The target is UPF0235 protein DCY54_05825, from Chlamydiota.

Target sequence: MTILVVKVTAQASHHSFVSWDQKMLRVRLKAAPEKGQANAALLIYLSRMLGIPRQAIEMTRGHTSRVKYLKIDGVSREALSERIEKSLSLESHQK

Starting nanobody, numbered sequentially rather than by an antibody scheme: QVQLVESGGGLVQPGRSLRLSCAASGYTLSNEGLAWYRQAPGKQRELVASITTYSLALYADSVKGRFTISRDNGKNTVYLQMNSLKPEDTAVYYCNVIAYNYWGQGTQVTVSS

Predicted starting complex, target first:
């Protein structure tokens, strides 16, 4: 299993990956309709962006913090980092 | 109601090609991660290919270079182009929306002489 650390900036106009420094993925999230839905929205977004089944992502720490600790099953740290880098590259190309 | 319907399976000889389609109704696929899985008799279901929101394609080693996943958001459809088919590709193929537990009923692909 792999631990992914994510820092969230809320209240954005759209979801996006901001930066990756090999330790922390910085993301912006669109405002959720209800306060308790932001964490679920993050996990759905990461599943979509990184090609990881939703049930393979578990938030283990940071439920009420801007910094989230996510347990990822079935993806090595090296593969995860490569997917993050490719996703950032593709997102900036499509902007 | 969300429905995923796979099609394009069949019986083919080794070395031939098939194109699988998965059309969605009751759900818009355009922002989703999508996957193809397969299950051979007596084996566990395995991930074959996936495509992310920004069209990053990921493949199992056993199909890399032979299969291509793609999507057409205008038709609300994901495809699997399967080239150079081998008998070991014989399975029921399922499409799936990665962020949710939405599955189709599957389409049979049989590769034999």
């Amino acid at each position: 299993m792999t631990i992914l650390v994510v820092k969230v900036t809320a209240q954005a106009s759209h979801h996006s990956f901001v930066s990756w420094d090999q330790k922390m993925l910085r993301v912006r999230l669109k405002a959720a309709p209800e306060k308790g839905q932001a964490n679920a929205a993050l996990l759905i977004y990461l599943s979509r962006m990184l090609g990881i089944p939703r049930q393979a992502i578990e938030m283990t720490r940071g439920h009420t913090s801007r910094v989230k600790y996510l347990k990822i099953d079935g993806v090595s740290r090296e593969a995860l980092s490569e997917r993050i880098e490719k996703s950032l590259s593709l997102e900036s190309h499509q902007k | 109601q969300v429905q995923l319907v796979e099609s394009g399976g069949g019986l083919v000889q080794p070395g031939r090609s098939l194109r699988l389609s998965c059309a969605a109704s009751g759900y818009t696929l355009s922002n989703e991660g999508l996957a193809w899985y397969r299950q051979a008799p007596g084996k566990q279901r395995e991930l074959v290919a996936s495509i992310t929101t920004y069209s990053l394609a990921l493949y199992a080693d056993s199909v890399k270079g032979r299969f291509t996943i793609s999507r057409d958001n205008g038709k609300n459809t994901v495809y699997l182009q399967m080239n150079s088919l081998k008998p070991e590709d014989t399975a029921v193929y399922y499409c799936n929306v990665i962020a949710y537990n939405y599955w189709g009923q599957g389409t049979q692909v049989t590769v034999s002489s």

None of these binders has been made or assayed, and all structures and effects on binding are predictions.

The first step is Y54L, in CDR2 of the binder, where Tyr54 lies against the target's Met49, Leu90, Glu91 and Gln94. The swap is predicted to be strongly advantageous, and the variant becomes the best design so far. Leu54 gives up Gln94, keeps the other partners and adds the target's Ser87, while binder Thr53 settles against target Arg48 and Met49. A branched aliphatic side chain probably fits this partly hydrophobic helical surface better than a phenol ring, letting the loop sit closer.

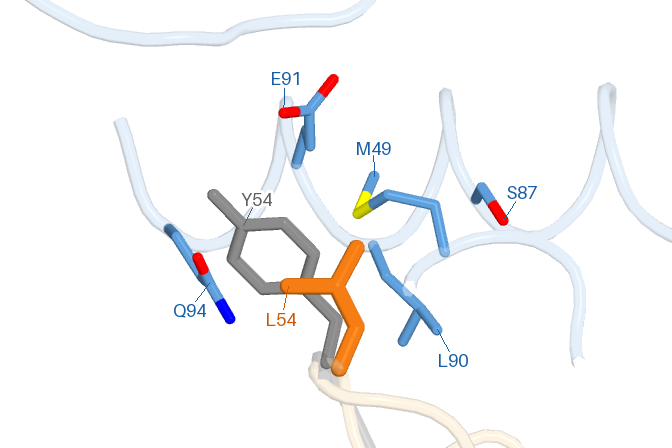
Y54L, with the old side chain in gray, the new one in orange, and target residues Met49, Ser87, Leu90, Glu91 and Gln94 in blue. Only one of the repeated predictions is pictured each time, with dashes for its possible hydrogen bonds; the text follows the consensus of the predictions, so the two can differ.

In CDR1, Y27D replaces a tyrosine that only grazes the target's Arg48. It is predicted to be severely damaging, and Tyr27 stays. Asp27 has no lasting contact with the target. Elsewhere, binder Thr53 leaves target Met49, binder Ser50 and Leu58 engage target Gly51, and the backbone of binder Ile98 hydrogen-bonds to target Ser47. These contacts do not readily explain so large a penalty, although their spread suggests a shifted binder.

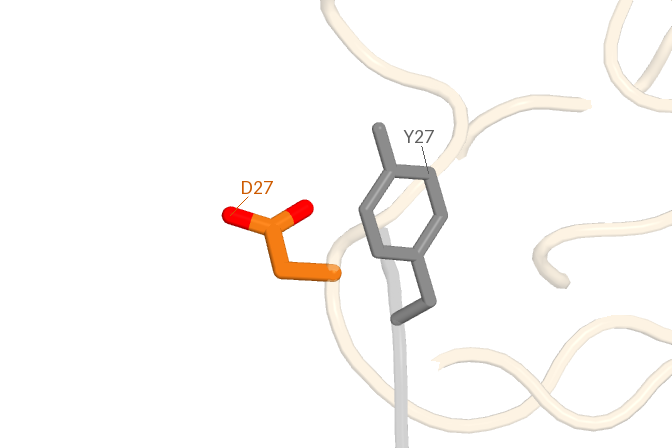
Y27D, with the old binder laid onto the new pose and no target residue near enough to be drawn.

The next step is L54Y+A99T. Leu54 contacts the target's Met49, Ser87, Leu90 and Glu91, while Ala99, in CDR3, lightly brushes its Ile44, Ser47, Arg48 and Arg54. Together the swaps are predicted to be highly damaging, and neither is kept. Tyr54 retains only Met49 and Leu90, and Thr99 presses against Ile44 and Arg48. The binder gains contacts at target Gly51 and Pro53, but its Thr52 loses Met49, and its Thr53 loses both its packing and its backbone hydrogen bond with Arg48. Undoing the first swap probably accounts for some of the harm, but the share due to Thr99 cannot be separated.

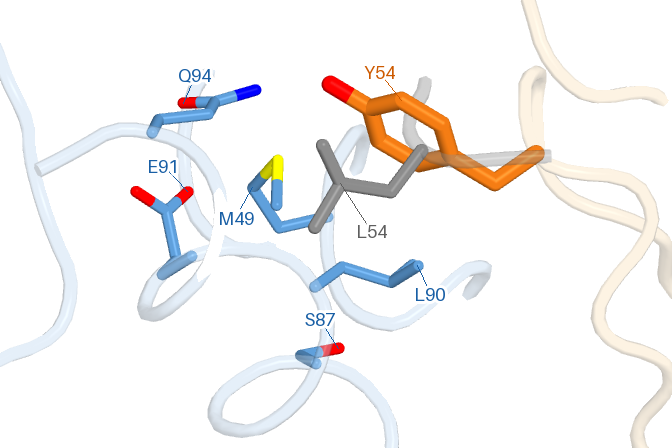
The L54Y swap, with target residues Met49, Ser87, Leu90, Glu91 and Gln94.

N31D alters a CDR1 asparagine in marginal contact with the target's Arg48. The prediction is that it is tolerated, with no clear change, so Asn31 remains. Asp31 is just as loosely engaged with Arg48, which suggests that the added negative charge is poorly placed to form a salt bridge.

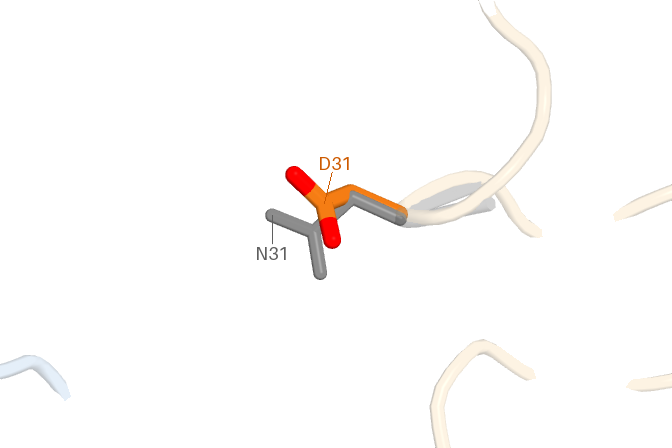
N31D, with no target residue close enough to be shown.

Binder Leu58, in CDR2, rests against the target's Arg83, and L58K turns it into lysine. This swap is predicted to be severely damaging and is dropped. The variant has no reliable bound arrangement from which to read contacts. A plausible cause is that lysine brings a positive charge next to an arginine, where leucine offers an uncharged packing surface.

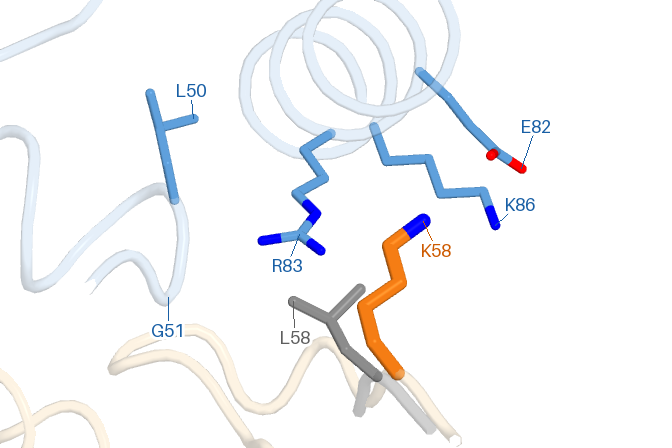
L58K, with target residues Leu50, Gly51, Glu82, Arg83 and Lys86.

L54T puts a smaller, polar side chain in place of the binder leucine that spans the target's Met49, Ser87, Leu90 and Glu91. A damaging effect is predicted, and Leu54 is retained. Thr54 reaches only Met49 and Leu90, and the neighboring Thr53 loses its contact with Met49. Threonine appears too short to cover the patch.

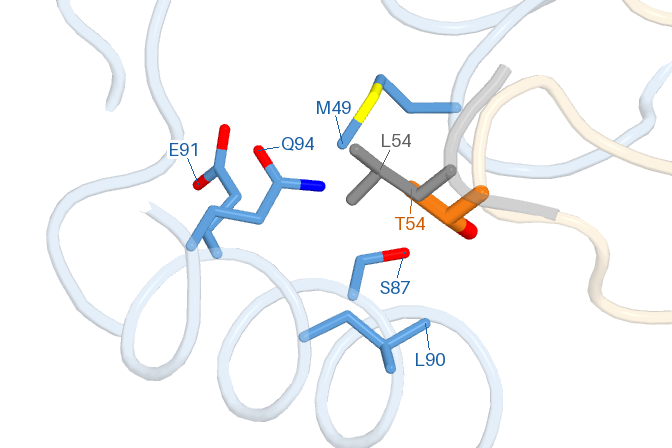
L54T, with target residues Met49, Ser87, Leu90, Glu91 and Gln94.

At the start of CDR2, S50A removes the hydroxyl from a serine that just reaches the target's Gly51. The swap is predicted to be advantageous and joins Y54L in the best design so far. Ala50 makes no persistent target contact, so the contacts do not explain the gain. One possibility is that alanine avoids the cost of partly burying a hydroxyl that lacks a good partner.

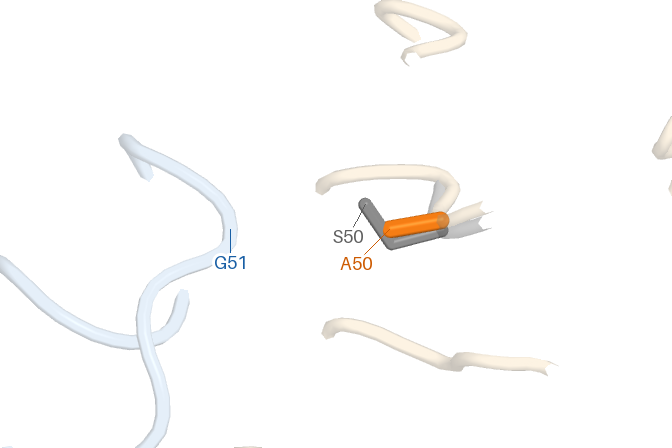
S50A, with target residue Gly51.

T52P changes the CDR2 threonine that sits against the target's Met49 and Leu50. Proline here is predicted to be very damaging, and it is not adopted. The binder can no longer be placed on the target with confidence. Proline restricts the backbone and removes an amide hydrogen, which may distort the loop just beside the backbone hydrogen bond from binder Thr53 to target Arg48.

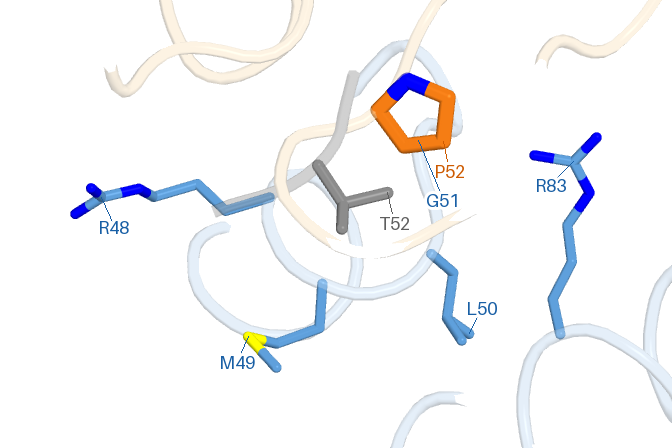
T52P, with target residues Arg48, Met49, Leu50, Gly51 and Arg83.

Glu32, in the binder's CDR1, forms a salt bridge with the target's Arg48, and E32Y exchanges it for tyrosine. The exchange is predicted to be severely damaging, so the glutamate stays. No dependable model of the complex emerges. A neutral ring cannot supply the charge pairing, and its bulk may add to the problem.

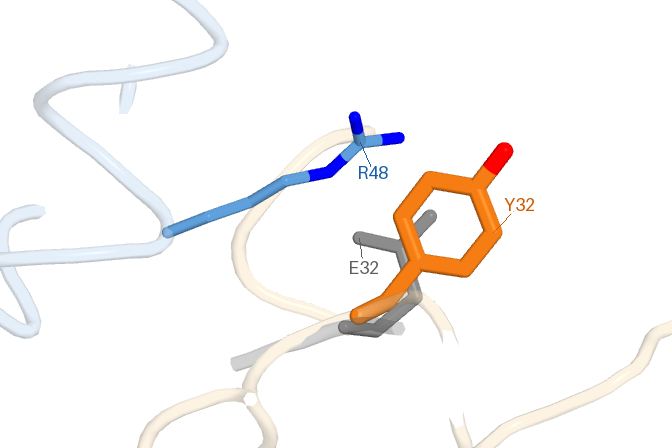
E32Y, with the variant laid onto the earlier design's pose and target residue Arg48 drawn.

G33N adds a side chain to the adjacent CDR1 glycine, which makes only glancing contact with target Arg48. The step is predicted to be highly damaging and is discarded. How this variant would sit on the target is uncertain. There may be no room for asparagine, or the loop may need a backbone shape that glycine adopts more easily.

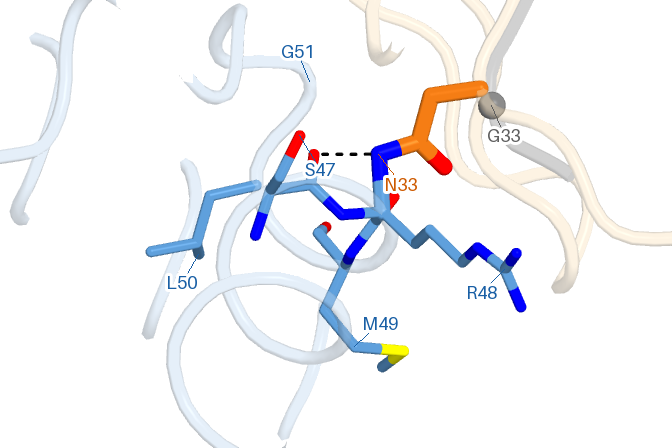
G33N, with target residues Ser47, Arg48, Met49, Leu50 and Gly51.

With T52Q, the binder threonine lying against target Met49 and Leu50 becomes a longer polar residue. The predicted effect is severely damaging, and Thr52 is kept. Again there is no trustworthy bound structure. Since glutamine lacks proline's backbone constraint, the two results together suggest that the position depends on threonine's compact, branched shape or on its hydroxyl.

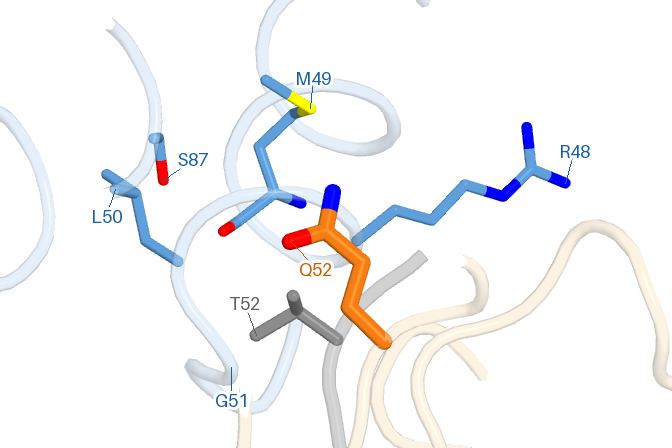
T52Q, with the variant laid onto the earlier design's pose beside target residues Arg48, Met49, Leu50, Gly51 and Ser87.

L54F introduces a nonpolar ring where binder Leu54 meets the target's Met49, Ser87, Leu90 and Glu91. It is predicted to be damaging, and the best design so far is unchanged. Phe54 touches the same residues as the original tyrosine, reaching Gln94 but missing Ser87, and binder Thr53 again loses Met49. Hydrophobicity alone therefore seems insufficient. Of the residues tried here, only leucine contacts Ser87, which points to shape as the likely distinction.

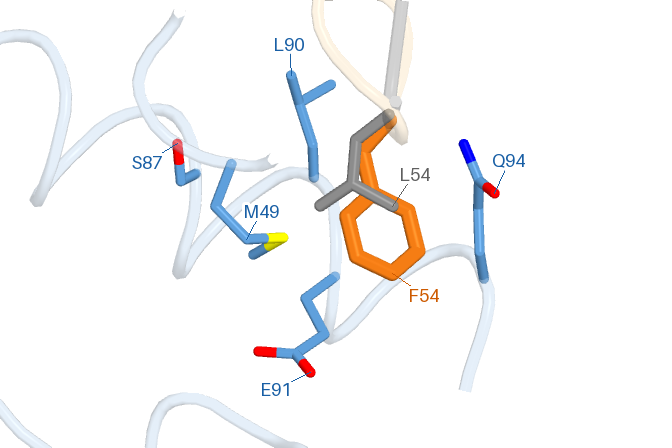
L54F, with target residues Met49, Ser87, Leu90, Glu91 and Gln94.

Further along CDR2, L56F enlarges a leucine that leans on the target's Arg83 and Lys86. This swap is predicted to be damaging and is left out. Phe56 keeps both partners and extends to target Ser87 and Leu90, so lost contacts are not the explanation. Binder Leu54 already touches those residues, and the ring may crowd it.

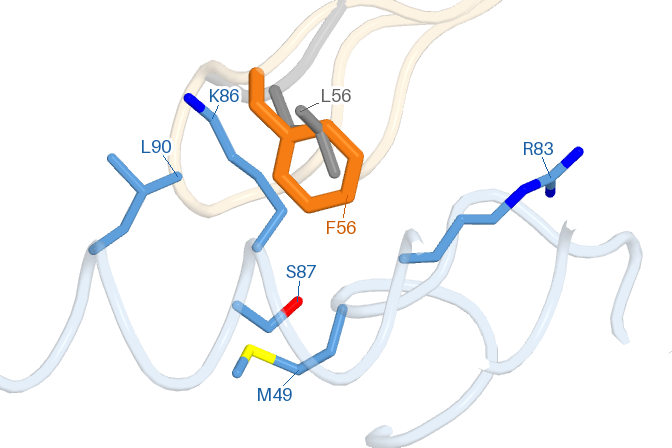
L56F, with target residues Met49, Arg83, Lys86, Ser87 and Leu90.

Y27H substitutes histidine for the CDR1 tyrosine at the fringe of target Arg48. Histidine is predicted to be tolerated, with no clear benefit, and is not carried forward. His27 has no stable target contact, and binder Tyr100 comes away from target Ile44. Aspartate also loses the light touch on Arg48, so its much larger penalty more likely reflects its charge or the absence of a ring that supports the loop.

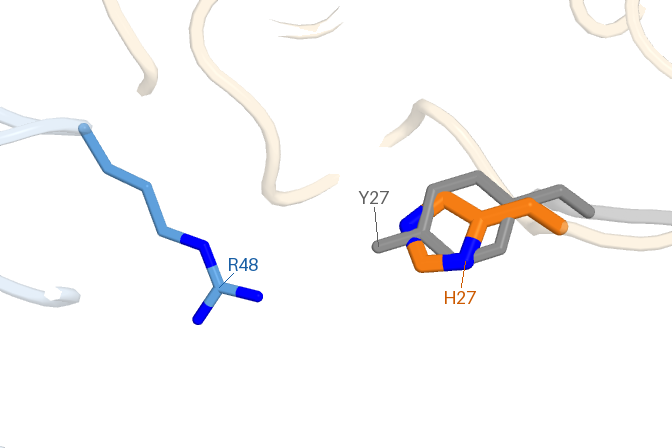
Y27H, with target residue Arg48.

N31Q+I98L changes two binder loops at once. Asn31 in CDR1 skims the target's Arg48, while Ile98 in CDR3 covers the target's Gly51, Ile52 and Pro53 and shares a backbone hydrogen bond with its Arg54. The pair is predicted to be advantageous, and both swaps enter the best design so far. Gln31 and Leu98 keep the contacts of their predecessors. Nearby, the backbone of binder Ala99 gains a hydrogen bond to target Ser47, and binder Tyr100 loses one to target Arg48. Leucine's different branching may let CDR3 settle more comfortably, but neither swap is examined alone.

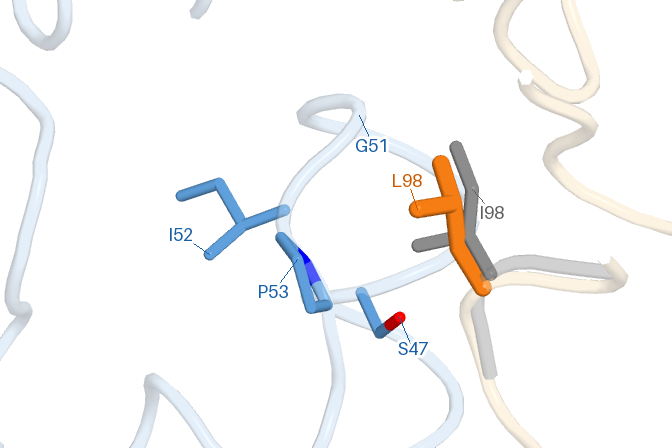
The I98L swap, with target residues Ser47, Gly51, Ile52 and Pro53.

Q31T then shortens the new CDR1 glutamine, which has only slight contact with target Arg48. The swap is predicted to be tolerated and essentially neutral, so Gln31 stays. Thr31 touches Arg48 just as lightly. The indifference of this position hints that Leu98 matters more in the preceding pair, without establishing it.

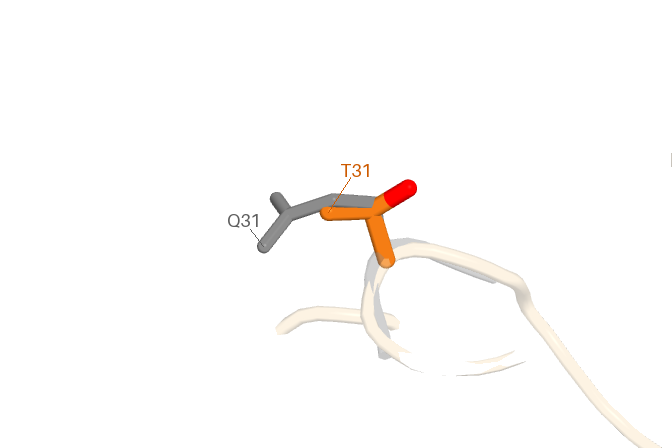
Q31T, with no target residue near enough to appear.

In CDR3, A99L enlarges the alanine whose backbone hydrogen-bonds to the target's Ser47. Leucine is predicted to be severely damaging and is rejected. The variant yields no convincing placement on the target. The binder's backbone runs close to a target helix here, and a larger side chain probably pushes the two apart. This would agree with the result for Thr99, although that swap is confounded with L54Y.

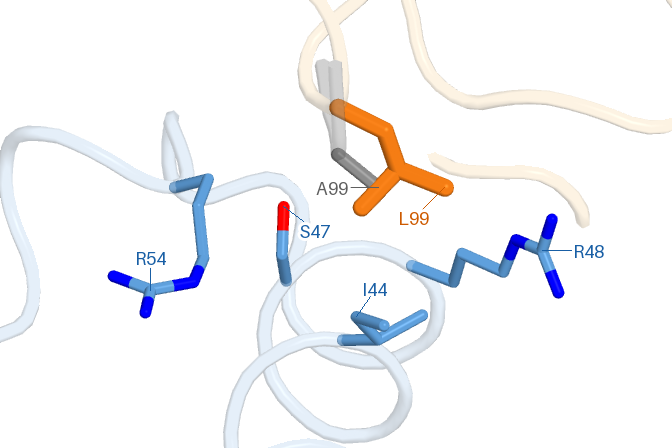
A99L, with target residues Ile44, Ser47, Arg48 and Arg54.

The best design overall is N31Q+S50A+Y54L+I98L. It is predicted to be far better than the starting nanobody, and its interface is modelled with confidence.

Final sequence: QVQLVESGGGLVQPGRSLRLSCAASGYTLSQEGLAWYRQAPGKQRELVAAITTLSLALYADSVKGRFTISRDNGKNTVYLQMNSLKPEDTAVYYCNVLAYNYWGQGTQVTVSS

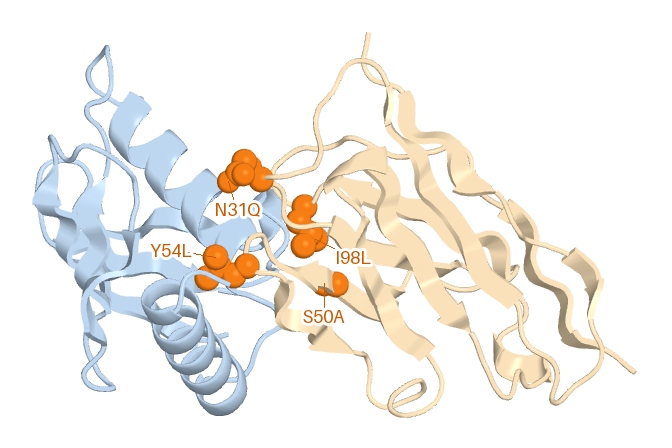
The whole final complex, with the target in pale blue, the binder in pale orange and the side chains that differ from the start as orange spheres.

Against this target, the predictions favor a binder that combines medium-sized aliphatic side chains with backbone hydrogen bonds and a well-placed acid. CDR2 carries much of the interface. Its Leu54 fits the target's Met49, Ser87, Leu90 and Glu91, its Leu56 lies along Arg83 and Lys86, and its Leu58 also meets Arg83. The compact binder Thr52 covers target Met49 and Leu50, and target Arg48 is held by a backbone hydrogen bond from binder Thr53 and a salt bridge from binder Glu32. In CDR3, Leu98 covers the target loop from Gly51 to Pro53 and bonds to the backbone of Arg54, Ala99 bonds through its backbone to target Ser47, and Tyr100 rests on target Ile44.

The predictions also favor small residues at binder positions 33, 50 and 99 and a ring at 27, whereas 31 accepts several polar side chains. They argue against aromatic rings at 54 or 56, threonine at 54, proline or glutamine at 52, lysine at 58, aspartate at 27 and trading the acid at 32 for tyrosine. On this surface, a close fit is expected to count for more than a larger side chain that touches more of the target.